Interviewer: The target is an ASCH domain-containing protein from Xanthocytophaga.

Target sequence: MILTFSKPEFIDKITQGSKIHTIRQDFSNRWKPGRKIDFWLGNPRHTTSHPYAFNQAVCHGTEYIAITRSSEHKVGYVVTVSQDGTTWKLLTPAQTRQLAHNDGLTTEEFYCWFLTDSENFFGKIIHWTQHRYSN

Starting minibinder: NSSLSLNIDYDSPEYMKEVQDFLDKAVKEKVKEFVSKGDYSDPIDLARKVALAVAPKLFEFMVEYAKRKSQ

Predicted starting complex, target first:
């Protein structure tokens, strides 16, 4: 199953193991443990962008994530995570910074990526390692 | 930080426990509400509805916590 990326810098981060997950809405609930991942730069259906596959992995599972704008924190947001959608864990600022780094982003890039157009983001962390936030 | 929320350590066990306790109660309340009304189509829709409904309550709690500790 295909994961597409627009940032060329993610190629090295995924390959070198510093980016260990991605965050998508996945409302169709397609990402599950054992699902093969084909990593693409660009969309393979839009050939004018010269898309290509650059790596493969296996999905190890997902976690729900909610990202909320918050003026009470210096980074401007808070993150909560859940395995099952019925128990949610608040991340500390240190854990939030680590999550953004594990997604291949700075804390500022993470804000801009998910919260520029909305006060809230809800989706799923798609894991290709055993790392987890909700424990 | 130049925050008016003086001396709040957002990494502290005290802060984290109080906000987490509120979050647990708010989530439990919203899960019960949506489940009892059957107001969800599948598990991810329930998770989304709960998370979105809890978000403004969580923010309000954090603002109130900061105000109380700054006094």
């Amino acid at each position: 199953m295909i994961l597409t990326f627009s940032k060329p810098e993610f190629i090295d981060k995924i390959t070198q193991g510093s980016k260990i997950h991605t965050i998508r809405q996945d409302f169709s609930n397609r990402w599950k443990p054992g699902r093969k991942i084909d990593f693409w730069l660009g969309n393979p259906r839009h050939t004018t962008s010269h898309p290509y596959a650059f790596n493969q992995a296996v999905c190890h599972g997902t976690e729900y994530i909610a990202i909320t704008r918050s003026s009470e924190h210096k980074v401007g947001y808070v993150v909560t995570v859940s395995q099952d959608g019925t128990t949610w864990k608040l991340l500390t600022p240190a854990q939030t910074r680590q999550l953004a780094h594990n997604d291949g982003l700075t804390t500022e890039e993470f804000y801009c990526w998910f919260l520029t157009d909305s006060e809230n983001f809800f989706g799923k962390i798609i894991h290709w390692t055993q790392h987890r936030y909700s424990n | 930080n130049s925050s008016l929320s003086l001396n709040i350590d957002y990494d502290s066990p005290e802060y984290m426990k109080e906000v987490q306790d509120f979050l647990d109660k708010a989530v439990k309340e919203k899960v019960k509400e949506f489940v009892s009304k059957g107001d969800y189509s599948d598990p991810i829709d329930l998770a989304r509805k709960v998370a979105l409904a809890v978000a403004p309550k969580l923010f309000e709690f954090m603002v109130e916590y900061a105000k109380r500790k700054s006094q």

Designer: All structures and binding effects here are computed, not measured, and may be mistaken.

Interviewer: The binder's L52, in helix 2, rests against the target's N120. What does L52→F do?

Designer: The mutant is predicted to bind more weakly, so the starting design remains the baseline. The ring reaches the target's F122 as well as N120, but that added contact doesn't explain the loss.

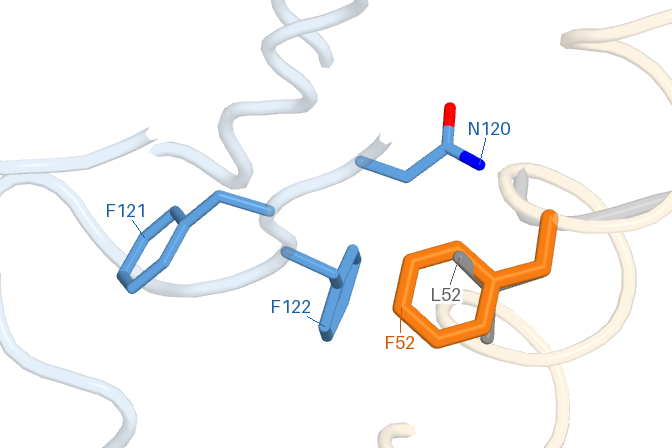
L52→F beside N120, F121 and F122, with the old side chain gray, the new one orange and target residues blue. The close-ups each come from a single predicted structure, whose polar contacts are dashed; some don't hold up in repeat predictions, and the text doesn't count them.

Interviewer: Also in helix 2, A47 meets the target's Y64 and F122, and V63 meets its E72. What about A47→S + V63→L?

Designer: Predicted affinity falls sharply, and no reliable binding arrangement emerges. A hydroxyl may sit poorly between aromatic rings, but either mutation could be responsible.

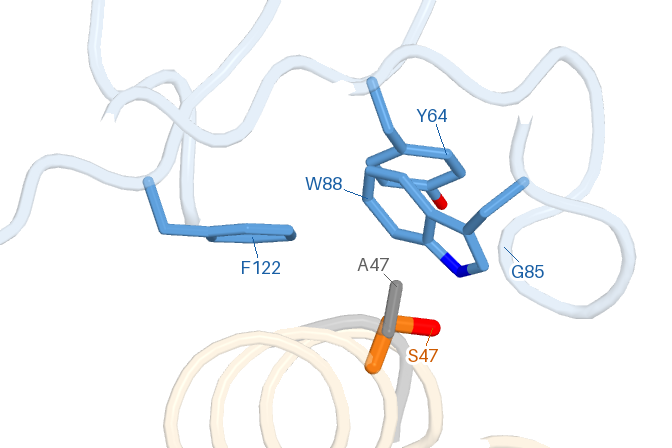
A47→S with the target's Y64, G85, W88 and F122.

Interviewer: Q20, in helix 1, hydrogen-bonds to the target backbone at W88 and L90. How does Q20→L fare?

Designer: It is expected to be a much weaker binder, with no dependable placement on the target. Leucine's side chain cannot form hydrogen bonds, so it probably leaves those backbone groups covered but without a partner.

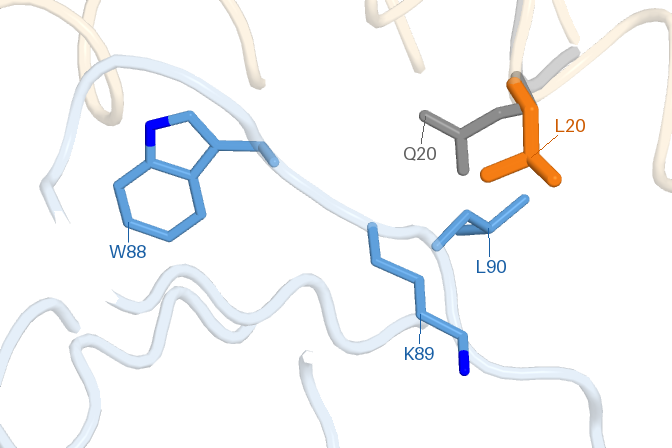
Q20→L, laid onto the earlier design's pose, with the target's W88, K89 and L90.

Interviewer: I44, early in helix 2, lies against the target's F27 and Y64. What happens with I44→Q?

Designer: This is predicted to improve binding and becomes the baseline. Glutamine keeps the target's Y64, touches N29, and hydrogen-bonds to K124 and the backbone of D26. Those bonds seem to outweigh the contact with F27 that both this position and the binder's R48 give up.

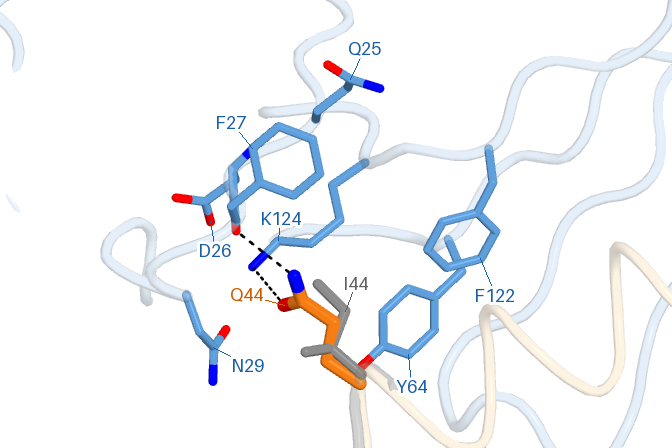
I44→Q among the target's D26, F27, N29, Y64 and K124.

Interviewer: V63 sits against the target's E72. And V63→I?

Designer: Predicted affinity is essentially unchanged, and valine stays. Isoleucine only grazes E72, suggesting that extra hydrocarbon has little to gain beside this charged residue.

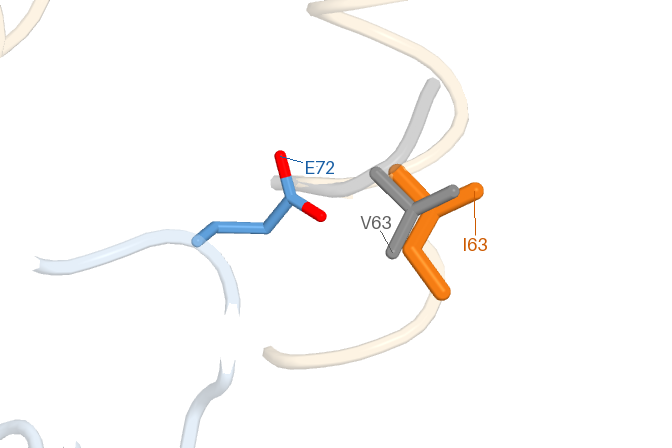
V63→I next to the target's E72.

Interviewer: V27, in helix 1, contacts the target's T86 and W88. What comes of V27→Y?

Designer: The mutant is predicted to bind more weakly and is set aside. Tyrosine keeps W88 but loses T86. The binder's A55 gains the target's N120, while its L23 and F59 part from the target's W88 and S70, respectively. The bulky ring may nudge both helices out of place.

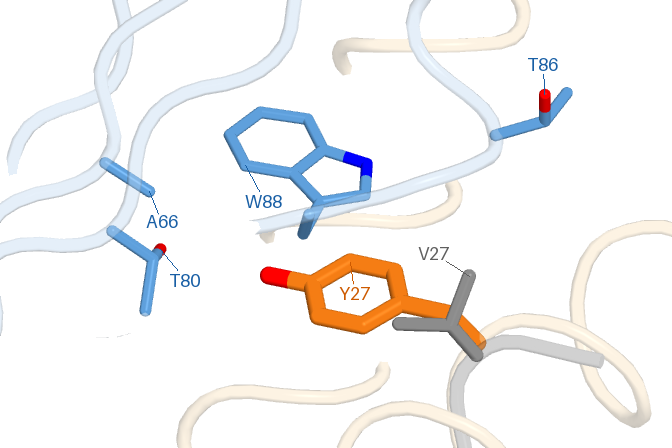
V27→Y with the target's A66, T80, T86 and W88.

Interviewer: Take Q20→N + A47→G, at the residue bonded to the target's W88 and L90 backbone and the one against its Y64 and F122.

Designer: The pair is predicted to impair binding severely, leaving the complex uncertain. Asparagine may be too short to reach the backbone, while glycine removes a methyl group and tends to loosen helices. Their effects can't be separated.

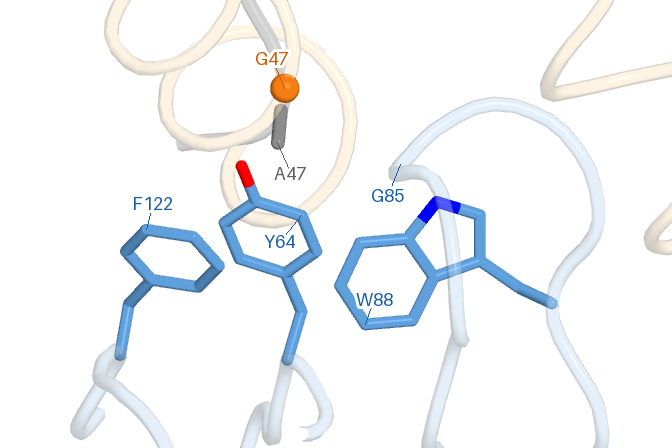
A47→G near the target's Y64, G85, W88 and F122.

Interviewer: Q44 bonds to the target's D26 and K124 and touches N29 and Y64. What does Q44→R do?

Designer: Predicted affinity falls, so glutamine stays. Arginine bonds to the target backbone at Q25 and D26 and lies along F27, Y64 and F122, but loses N29 and the bond to K124. A neutral amide probably makes a better neighbor for that lysine than another positive charge.

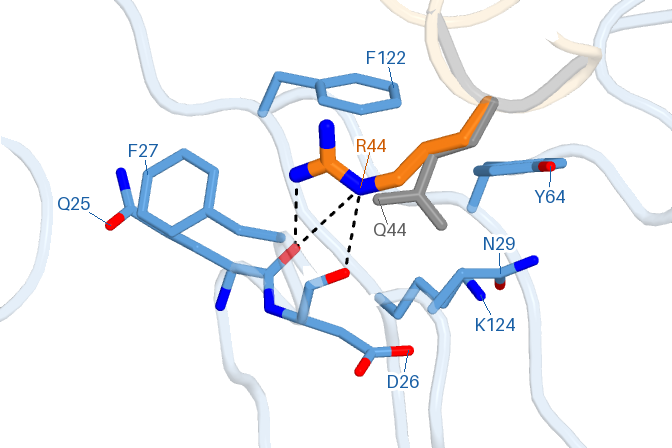
Q44→R among the target's Q25, D26, F27, Y64, F122 and K124.

Interviewer: A55, in helix 2, touches the target's T68. How about A55→Y?

Designer: That is expected to be a weaker binder, and alanine is kept. Tyrosine contacts the target's A66, T68 and T80, bonding to the backbone of A66 and T80 and to the T80 side chain. The binder's M62 gains the target's H73, while Q44 loses the target's N29. These contacts don't readily explain the decline, though fitting in the ring may cause strain.

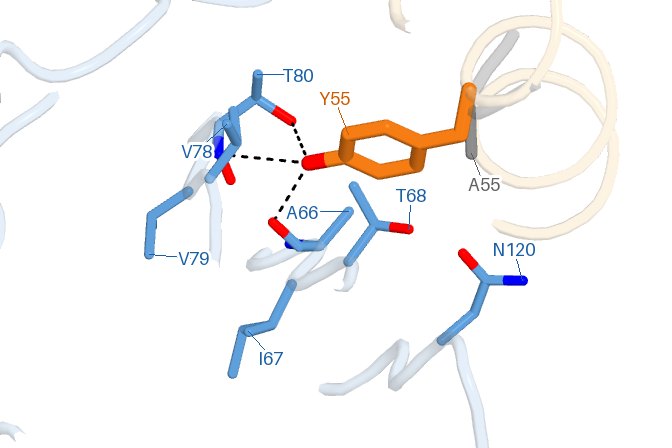
A55→Y with the target's A66, T68 and T80.

Interviewer: Y10, in the loop before helix 1, touches the target's E72, H73 and P93 and bonds to the E72 backbone. What about Y10→P?

Designer: Predicted binding holds about level, and the baseline stands. Proline retains only P93, so the tyrosine's other contacts may contribute little.

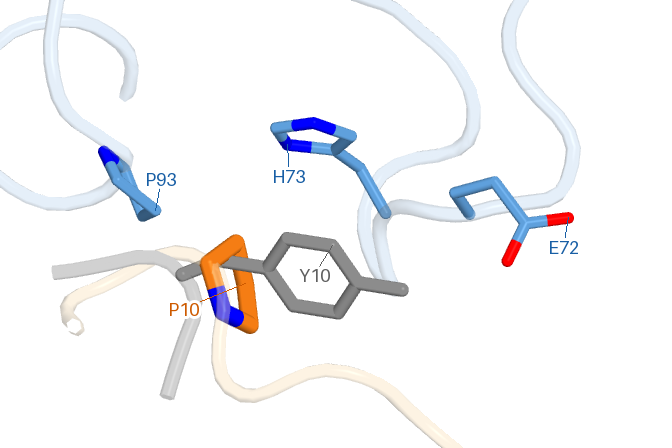
Y10→P beside the target's E72, H73 and P93.

Interviewer: P43, in helix 2, just brushes the target's Y64. And P43→I?

Designer: There is no clear change in predicted affinity, so it isn't adopted. Isoleucine skims the target's Y64 and D84, and the binder's A47 picks up the target's G85. Such marginal contact probably adds little.

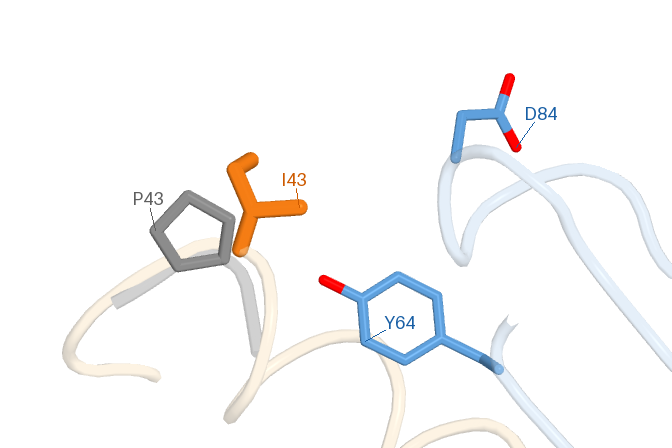
P43→I near the target's Y64 and D84.

Interviewer: In this baseline, L52 only lightly touches the target's N120 and F122. What does L52→A do?

Designer: It is predicted to bind far more weakly, with no convincing docked structure. Such light contacts don't account for that. Leucine's bulk may support the binder's own fold or shield the edge of the interface.

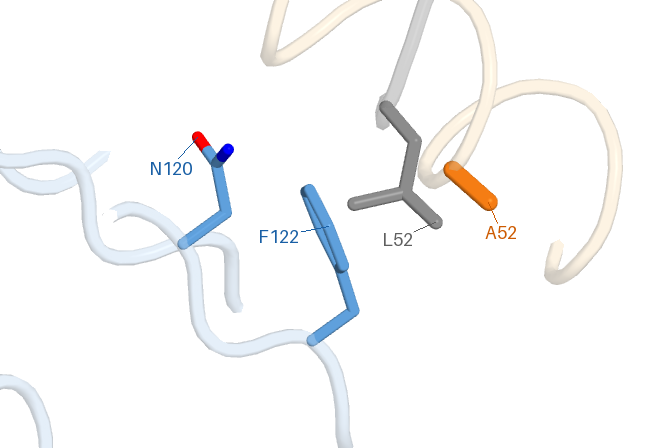
L52→A with the target's N120 and F122.

Interviewer: In helix 1, M16 contacts the target's L90 and T92, and L23 its W88 and L90. What follows from M16→S + L23→V?

Designer: Predicted affinity drops steeply, and the binder's position becomes unclear. Both mutations shorten side chains that cover a largely hydrophobic patch, which is a plausible cause, though neither can be singled out.

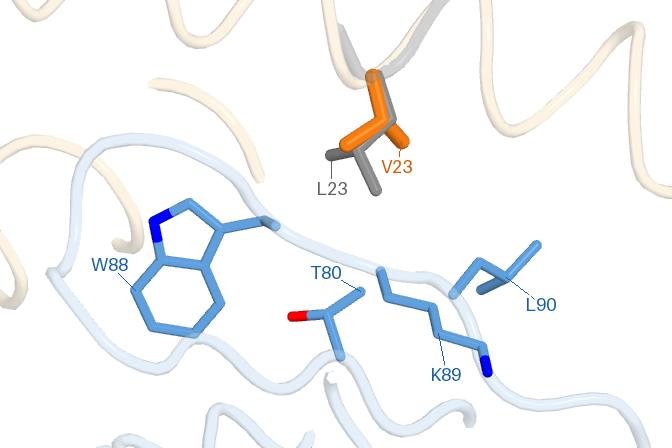
L23→V, laid onto the earlier design's pose, with the target's T80, W88, K89 and L90.

Interviewer: P43 has slight contact with the target's Y64, and L52 with its N120 and F122. How does P43→R + L52→F fare?

Designer: The mutant is predicted to bind more tightly and becomes the baseline. R43 bonds to the target's D84 backbone, and F52 lies against its N120, F121 and F122. The binder's D11 gains bonds to the target's T92 and A94 backbone, and Q44 reaches the target's F122. Meanwhile, the binder's Y10 loses its bond to the target's E72, and both Y10 and Y15 let go of the target's H73.

L52→F alone was predicted to impair binding in the starting design, so its effect may depend on having R43 or Q44 present. Neither new mutation can take the credit by itself.

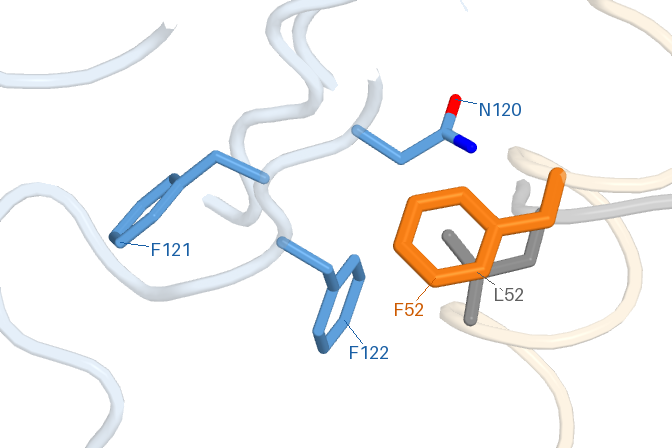
L52→F alongside the target's N120, F121 and F122.

Interviewer: V19, in helix 1, leans on the target's L90. What happens with V19→S?

Designer: Predicted affinity rises, making this the baseline. Serine hardly reaches L90, but the binder's N-terminal loop gains contacts: S3 lies against the target's Y77 and forms a backbone-to-backbone hydrogen bond with it, and L4 meets the target's G76. The binder's D11 loses the target's T92, P93 and A94. The benefit is probably indirect, with the smaller side chain perhaps letting the loop settle differently.

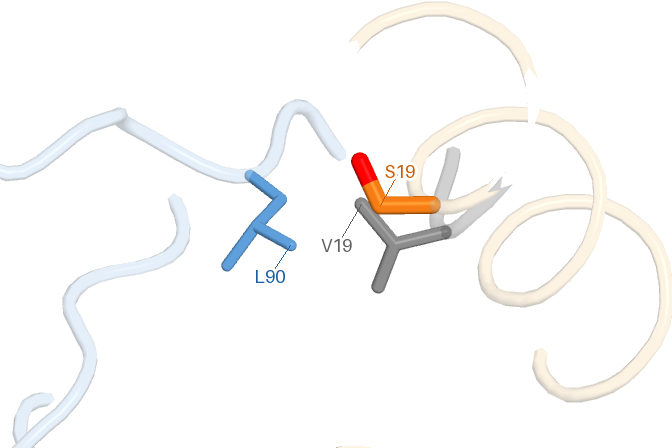
V19→S next to the target's L90.

Interviewer: L23 now contacts the target's W88, K89 and L90. What about L23→E?

Designer: It is expected to be a far weaker binder, with no trustworthy bound arrangement, so leucine stays. Despite the nearby lysine, burying a carboxylate against tryptophan and leucine is likely to be costly.

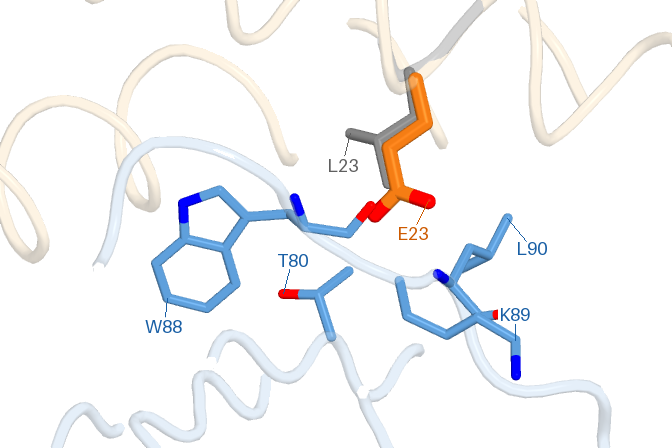
L23→E, laid onto the earlier design's pose, with the target's T80, W88, K89 and L90.

Interviewer: Which design comes out best overall?

Designer: The one carrying V19→S + P43→R + I44→Q + L52→F. It is predicted to bind much more tightly than the starting design, and its interface is modelled with confidence.

Final sequence: NSSLSLNIDYDSPEYMKESQDFLDKAVKEKVKEFVSKGDYSDRQDLARKVAFAVAPKLFEFMVEYAKRKSQ

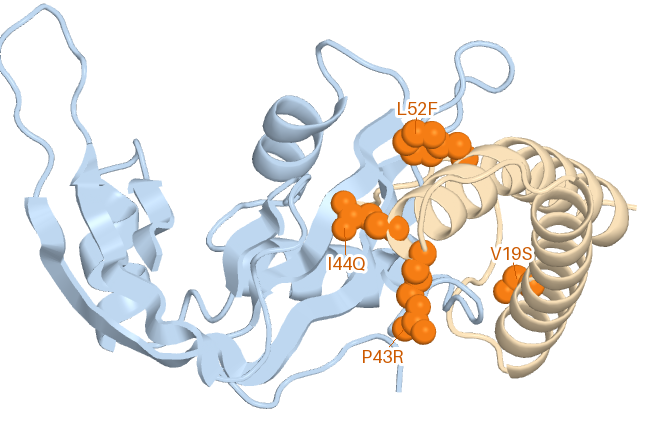
The whole final complex, with the target pale blue, the binder pale orange and side chains that differ from the start as orange spheres.

Interviewer: What does this target want from a binder?

Designer: Along helix 1, the predictions favor glutamine at 20, bonding to the target's W88 and L90 backbone, with hydrophobic L23 and compact V27 against its W88. Position 19 does better as serine than as valine.

Along helix 2, they favor a neutral amide at 44 that reaches the target's D26 backbone, and a large hydrophobic residue at 52 near its N120 and F122. Phenylalanine is favored there only in the company of Q44 and R43, although R43 makes no clear contact in the final model. The binder's A47, against the target's Y64 and F122, and M16, against its T92, seem worth keeping, but both change only in double mutants.

The final interface also uses the binder's F59, nestled among target residues including T68, H73 and V78, and its N-terminal loop, whose backbone pairs with the target's V75 and Y77. Binder position 10 tolerates proline, and 63 tolerates isoleucine.

The predictions argue against leucine at 20, a negative charge at 23, arginine at 44, shrinking 52 to alanine, and tyrosine at 27 or 55, even where the larger side chain adds contacts.